# A minibinder at the surface of an E. coli acetyltransferase

The target was [ribosomal protein bS18]-alanine N-acetyltransferase from Escherichia coli.

Target sequence: MNTISSLETTDLPAAYHIEQRAHAFPWSEKTFASNQGERYLNFQLTQNGKMAAFAITQVVLDEATLFNIAVDPDYQRQGLGRALLEHLIDELEKRGVATLWLEVRASNAAAIALYESLGFNEATIRRNYYPTTDGREDAIIMALPISM

Starting binder: DIRESLKRIYEYMMSETSDEKIRKEITSLYDEFLKTGSREAEIDFKIFFRDLLREQRGDGPDEFEN

Structure prediction before any mutation:
């Protein structure tokens, strides 16, 4: 059974464990802990009571940015990332948010396809934004119009 | 309306920072939008807004893996 709920301070150790497992270049624990609080709309997805995914979103005025999203490797390829994003978009719409922004590695064709299927469009490219093993790669900045 | 939205963003950013270099950059980007009304100027302004918020929080690059 999949359940989506707010990510609370007591959930951070479990979420950071997923961060470290899911991302080749994870946030520091300090950065992860600091992206919580009043300006944030953060969610977790639990499957049978165990955290499987999280999303970190900042909302300021009518602009939102998805800073981070991860699905634990043991839970991937089940559509959990899509489910979490759909929940986020619905909540942002209820709050009157106009735009949801994100950045994605140019090489991440699967994520780009997922975002496009949800209605995101490419807004611009940030050259050499993301680290790689041997250097850097571009980020595609995408935007989703939500309200109005 | 987009002009009202960007005005609110401008006022918000100016209230959050006292650094004169940052304030000049915010104003320069906002003035370019007011002058041109272009989508490029709107995007540049909003990207600066997002970067400013991220820098203040000590953020690193974001990633997604489904």
């Amino acid at each position: 059974m999949n359940t989506i709920s707010s990510l609370e301070t007591t959930d951070l150790p479990a979420a950071y464990h997923i961060e470290q497992r899911a991302h080749a270049f994870p946030w520091s624990e300090k950065t992860f802990a600091s992206n919580q609080g009043e300006r944030y709309l953060n969610f977790q997805l639990t499957q049978n009571g165990k955290m499987a995914a999280f999303a970190i979103t900042q909302v300021v005025l009518d602009e939102a940015t998805l800073f981070n999203i991860a699905v634990d490797p043991d839970y991937q390829r089940q559509g959990l990332g899509r489910a979490l994003l759909e929940h986020l978009i619905d909540e942002l719409e209820k709050r009157g948010v106009a735009t949801l922004w994100l950045e994605v590695r140019a090489s991440n064709a699967a994520a780009i396809a997922l975002y496009e299927s949800l209605g995101f469009n490419e807004a611009t490219i940030r050259r050499n934004y993301y680290p790689t093993t041997d250097g850097r790669e571009d980020a595609i900045i995408m935007a989703l119009p939500i309200s109005m | 309306d987009i002009r009202e939205s960007l005005k609110r963003i401008y006022e918000y950013m100016m209230s959050e920072t006292s650094d004169e270099k940052i304030r000049k950059e915010i104003t320069s980007l906002y003035d370019e939008f007011l002058k041109t009304g272009s989508r490029e100027a709107e995007i540049d302004f909003k990207i600066f807004f997002r970067d400013l918020l991220r820098e203040q929080r000590g953020d690193g690059p974001d990633e997604f893996e489904n």

All structures and binding effects here, however plausible, were computed rather than measured.

## Helix 3 and its neighbours

Under E16D/R50W/N66Y, the binder's predicted affinity barely moved. W50 spread across target Q58, T65, F67 and W101, giving up the arginine's salt bridge to target E103. D16 lost the bridge to target R39, and Y66 lost a hydrogen bond to the backbone of target G81. Extra packing may have offset the polar losses, and the starting design remained the parent sequence.

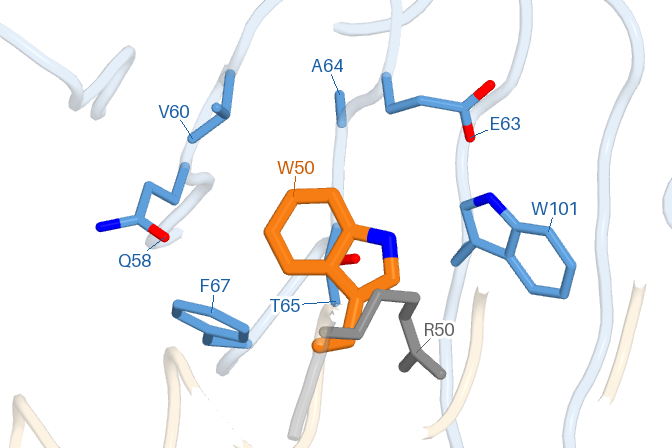
R50W beside target Q58, T65, F67 and W101, with the old side chain gray, the new one orange and target residues blue. These views use one predicted model apiece and draw its polar contacts as dashes; the text follows the consensus of the predictions, so the two can differ.

Against the target, S5K/R57A/D59L was predicted to do better than the parent sequence, and replaced it. The binder shifted position. In helix 1, K5 paired with target D62. In helix 3, A57 lay against target F67 and hydrogen-bonded through its backbone to target N35, where arginine had held no steady contact. In the loop, L59 settled on target W27 and F67, aromatics that suit leucine better than aspartate. Any of the three could have contributed.

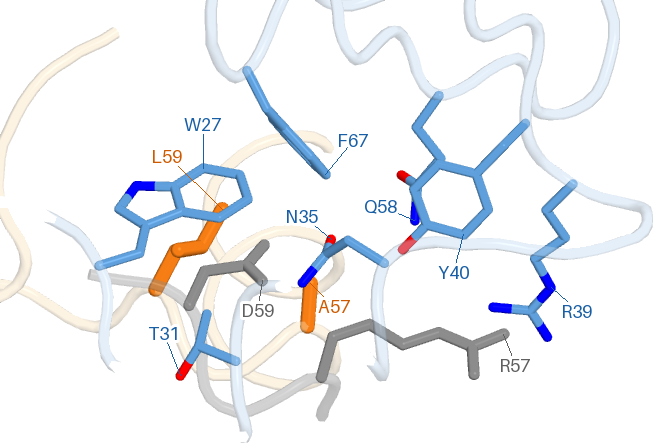
D59L and R57A with target W27, N35 and F67.

The next variant, L53K/G60H/E63K, was classed as affinity-neutral by prediction and was not kept. K53 still leaned on target V60, presumably using the hydrocarbon part of its side chain as leucine had. Neither H60 nor K63 in the binder's loop found a steady partner.

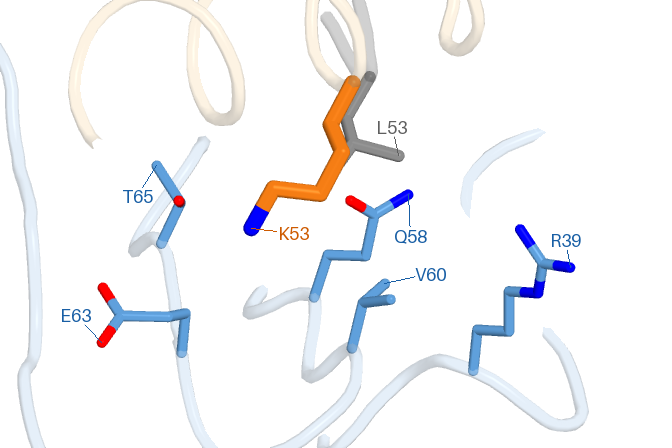
L53K with target Q58, V60 and E63.

For predicted binding, R8W/R50K/E65H was about neutral, so the parent sequence stayed. W8 added packing on target L61 and D62, while K50 switched its salt bridge from target E103 to target E63. H65 gave up a bridge to target R105 but hydrogen-bonded to target E19 and nestled against target P26 and W27. All those new contacts brought no clear net gain.

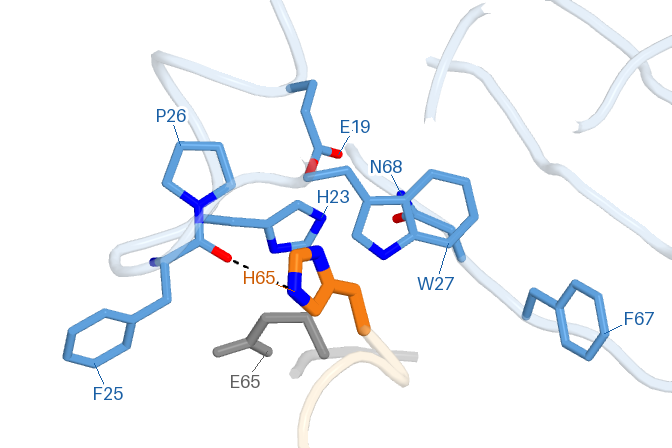
E65H with target E19, H23, F25, P26 and W27.

## Helix 1, helix 3 and the tail

With Y12D/I43E, predicted binding weakened sharply, and we kept neither mutation. In helix 1, Y12 had covered target V60 and L61 and hydrogen-bonded to target R39; D12 retained only the L61 contact. E43 merely grazed target A123, where isoleucine had no steady contact either. Trading a ring for a charge beside a greasy patch was a plausible cause, though it was not tested alone.

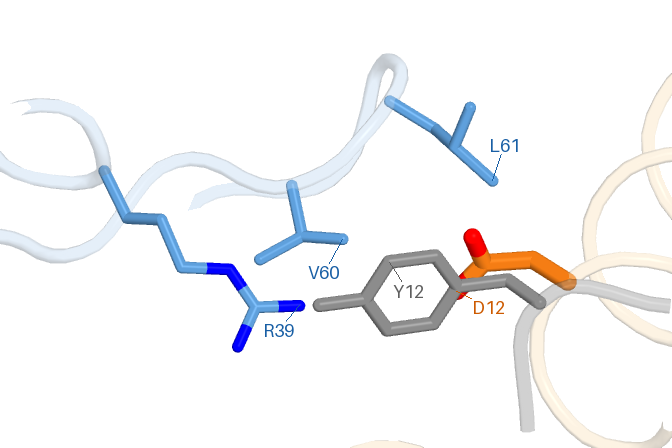
Y12D with target R39, V60 and L61.

Under I47L/L59K, computed affinity fell, and the variant was dropped. L47 touched target W101 and T124 just as isoleucine had. K59, however, left leucine's seat on target W27 and F67 for target Y129 and Y130, bringing its charge near target R136. The binder moved, and A57 lost its backbone bond to target N35. The contacts pointed more to position 59 than to 47.

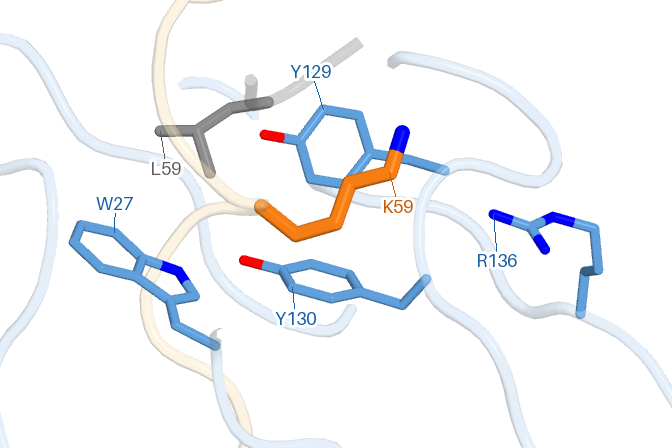
L59K with target W27, Y129, Y130 and R136, the old binder laid onto the new pose.

Compared with the parent sequence, K46F/L59M/D62K was expected to bind far less well, and was set aside. F46 still lay on target E63 and W101 but could not form lysine's salt bridge to that glutamate. M59 kept leucine's aromatic partners. K62 swapped a bridge to target R136 for one to target E19, and the binder shifted. The lost bridge at 46 and the rearranged tail were both suspects.

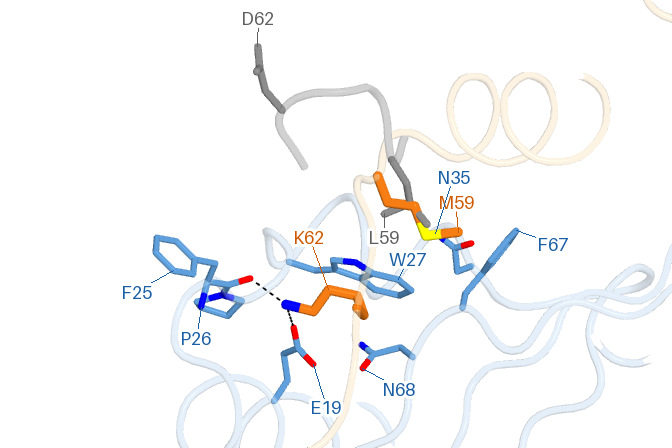
D62K and L59M with target E19, P26, W27 and F67, the old binder laid onto the new pose.

The prediction classed R50F/N66I as roughly affinity-neutral, and the parent sequence stood. F50 rested on target E63 and W101 without arginine's bridge to target E103. I66 lost asparagine's hydrogen bond to the backbone of target E103 and only brushed target S28. Once again, position 50 seemed able to do without its charge.

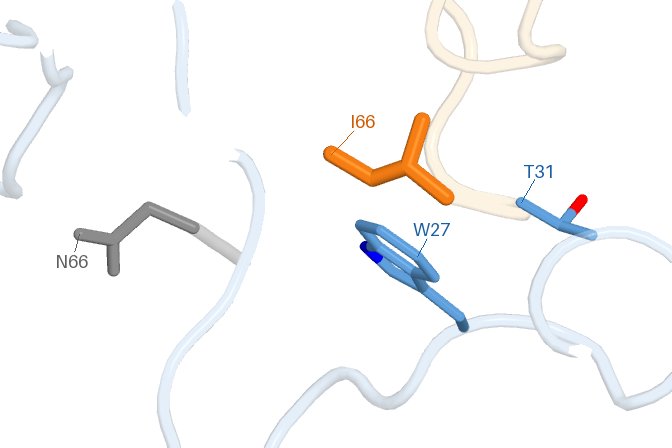
N66I with target W27 and T31, the old binder laid onto the new pose.

For predicted binding, Y12F/E65P was beneficial, and it became the parent sequence. F12 lost the hydrogen bond to target R39 but still covered target V60 and L61, suggesting that the ring mattered more than the hydroxyl. P65 left target H23 and R105 to sit against target F67 and Y129, with a backbone hydrogen bond to target Y130. Proline suits aromatic faces and may have steadied the tail, but the two mutations were not separated.

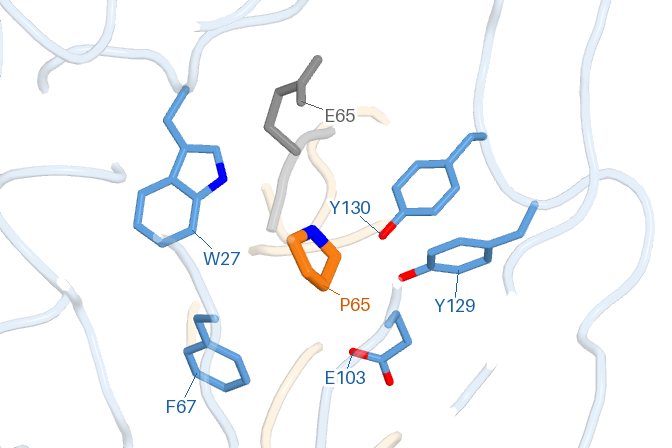
E65P with target F67, Y129 and Y130, the old binder laid onto the new pose.

## Helix 3 against the target's strands

With R50E/E63D, modelled binding weakened, and the pair was discarded. E50 kept arginine's contacts with target T65 and W101 but placed a negative charge near target E63. In the tail, the binder's own E63 had hydrogen-bonded to target S28 and T31; the shorter aspartate held only a backbone bond to target W27. Repulsion and lost reach could each have hurt.

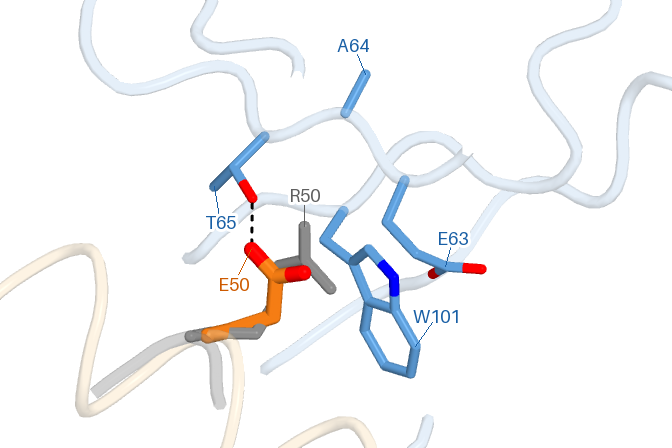
R50E with target E63, T65 and W101.

Under R50Y/L53A/L59M, predicted affinity dropped steeply, so the parent sequence stayed. Y50 left target W101 and hydrogen-bonded to target E103. A53 touched target F67 instead of target Q58 and V60, while M59 retained target W27 and F67. The binder shifted, and its I9 and F12 both came off target L61. Hydrophobic packing seemed to have loosened across both helices, with no single mutation clearly responsible.

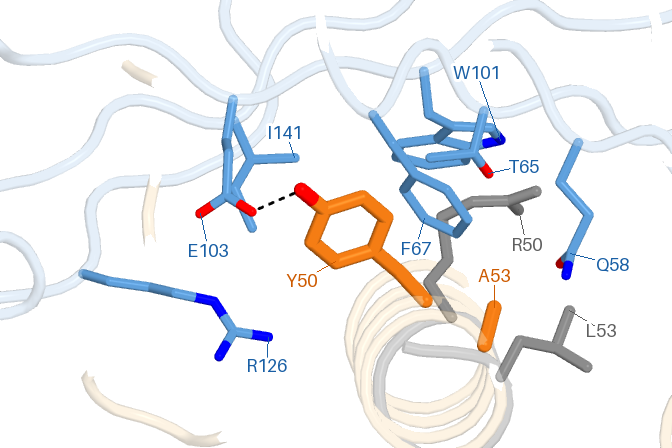
R50Y and L53A with target Q58, F67, W101 and E103.

On its own, L53V was predicted to do worse than the parent sequence and was not adopted. Valine still met target Q58 but no longer reached target V60. Lysine had kept that contact in a neutral variant and alanine had lost it in a much weaker one, so length appeared to matter here.

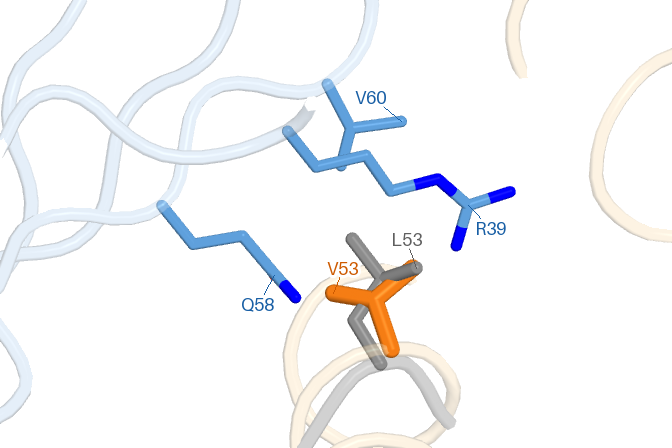
L53V with target R39, Q58 and V60.

## The helix 3 face and the loop beyond it

By prediction, L59K alone was strongly affinity-reducing, and leucine stayed. Where leucine had sat snugly on target W27 and F67, lysine only skimmed them. The binder moved, its A57 lost the bond to target N35, and its E63 slipped off target W27. This isolated position 59, which apparently needed a nonpolar side chain to anchor the loop.

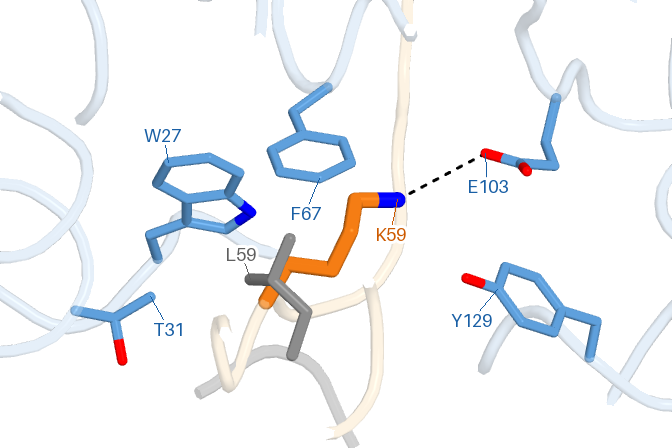
L59K with target W27, F67 and Y129.

For modelled binding, E16Y/A57F/N66H was detrimental, and none of it was carried forward. Y16 lost the salt bridge to target R39 and found no replacement. H66 preserved asparagine's hydrogen bonds to target E19, F25 and F67. F57 gave up alanine's contacts with target N35 and F67 for a backbone bond to target Y40, and the binder's L59 also lost target F67. Crowding at 57 was one possible explanation.

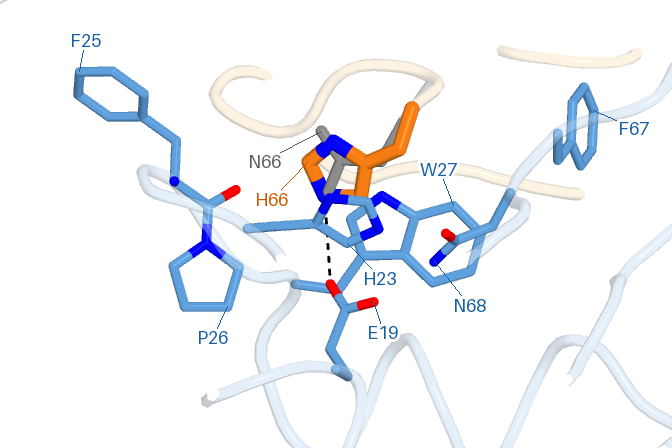
N66H with target E19, H23, F25, W27 and F67.

With A57M alone, predicted binding weakened, and alanine was retained. Methionine lay against target R39, abandoning target N35 and F67, and again the binder's L59 came away from target F67. A small side chain probably let the end of helix 3 approach closely enough to seat the loop.

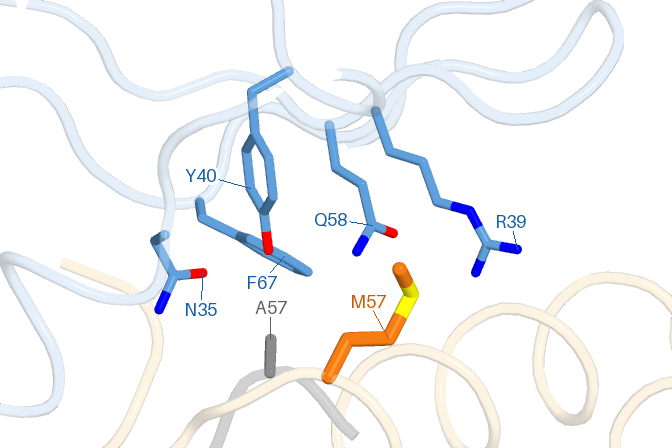
A57M with target N35, R39 and F67.

Under K46Y, computed affinity declined, so lysine stayed. Tyrosine kept the packing on target E63 and W101 but lost the salt bridge to the glutamate, as phenylalanine had. The binder's K5 picked up a bridge to target E63, evidently without compensating. Position 46 seemed to need its positive charge.

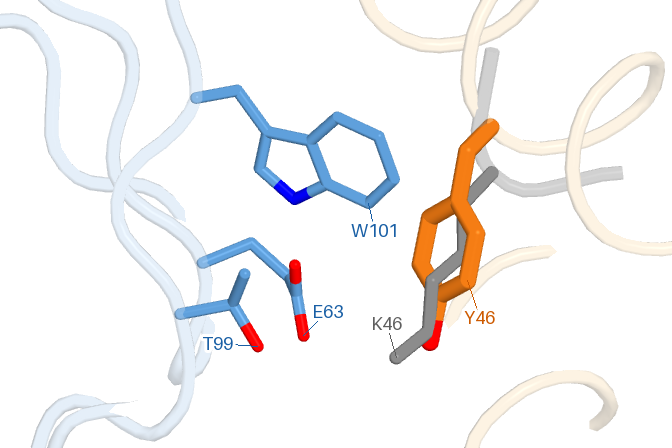
K46Y with target E63, T99 and W101.

R50V was predicted to outperform the parent sequence and took its place. Valine gave up arginine's hydrogen bond to target T65 and touched only target W101, which the binder's I47 now reached too. The contacts alone did not explain the gain. Perhaps a compact nonpolar residue fitted beside that ring without the cost of burying a long, charged chain.

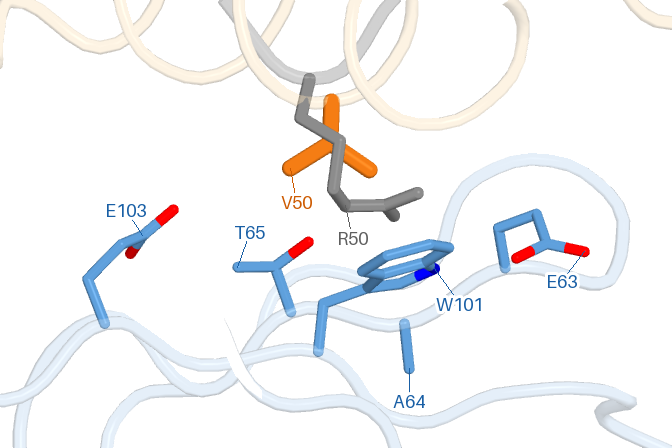
R50V with target T65, W101 and E103.

The prediction classed F49W/A57Y as strongly affinity-reducing, and we kept neither. W49 held on to target V60 but exchanged target E63 for target L61. Y57 repeated phenylalanine's pattern, bonding through its backbone to target Y40 and losing target N35 and F67, while the binder's L59 left target F67. That fitted a size limit at 57, although W49 may have added to the damage.

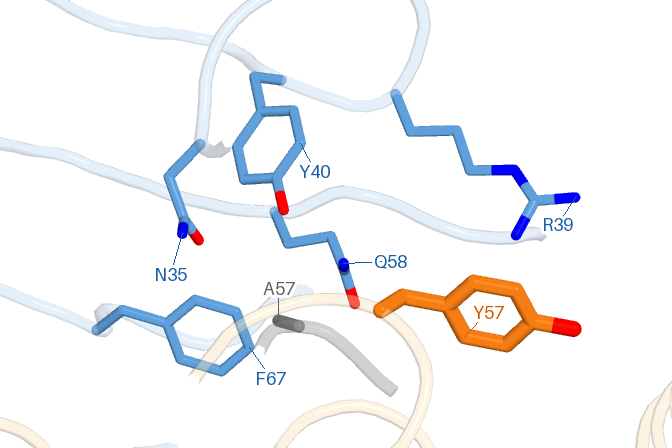
A57Y with target N35, Y40 and F67.

For predicted binding, R54E/Q56E was about neutral and was not adopted. E54 still lay on target F67, but arginine's salt bridge to target E103 became a like-charge approach, while the unfavourable pairing with target R126 disappeared. E56 bridged to target R39, which glutamine had only grazed. The electrostatic gains and losses may have cancelled.

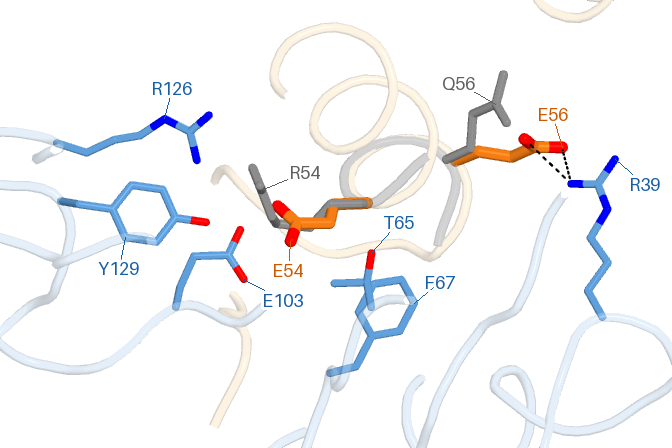
R54E and Q56E with target R39, F67, E103 and R126.

## The whole interface

The best design carried S5K/Y12F/R50V/R57A/D59L/E65P. It was predicted to bind far better than the start, with a confidently modelled interface.

Final binder: DIREKLKRIYEFMMSETSDEKIRKEITSLYDEFLKTGSREAEIDFKIFFVDLLREQAGLGPDEFPN

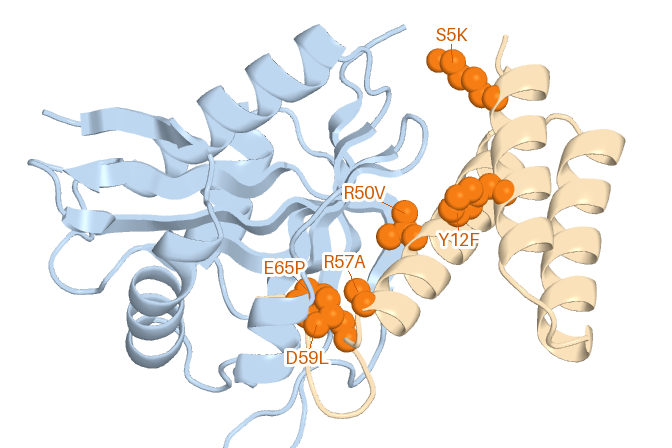
The final complex, with the target pale blue, the binder pale orange and side chains that differ from the start as orange spheres.

So what did this target want? The predictions favoured a hydrophobic face bordered by matched charges. Binder I9, F12, F49 and L53 covered target V60 and L61, with a ring preferred at 12 and enough length at 53. Binder I47 and a compact V50 met target W101. Binder A57 and L59 shared target F67, with L59 also on target W27. Among the charges, binder K46 opposite target E63 had the clearest support; binder K5, E16, D51 and R54 paired with target D62, R39, R126 and E103, respectively, but were never tested singly.

In the tail, the favoured model placed binder F64 and P65 against target Y129 and Y130, binder E63 on target S28 and T31, and binder N66 on target E19. Those contacts varied between models and deserved more caution.

The predictions argued against bulk at 57, lysine at 59, an aromatic at 46 and a shorter side chain at 53. Less directly, from variants with several mutations, they also disfavoured acidic residues at 12 and 50.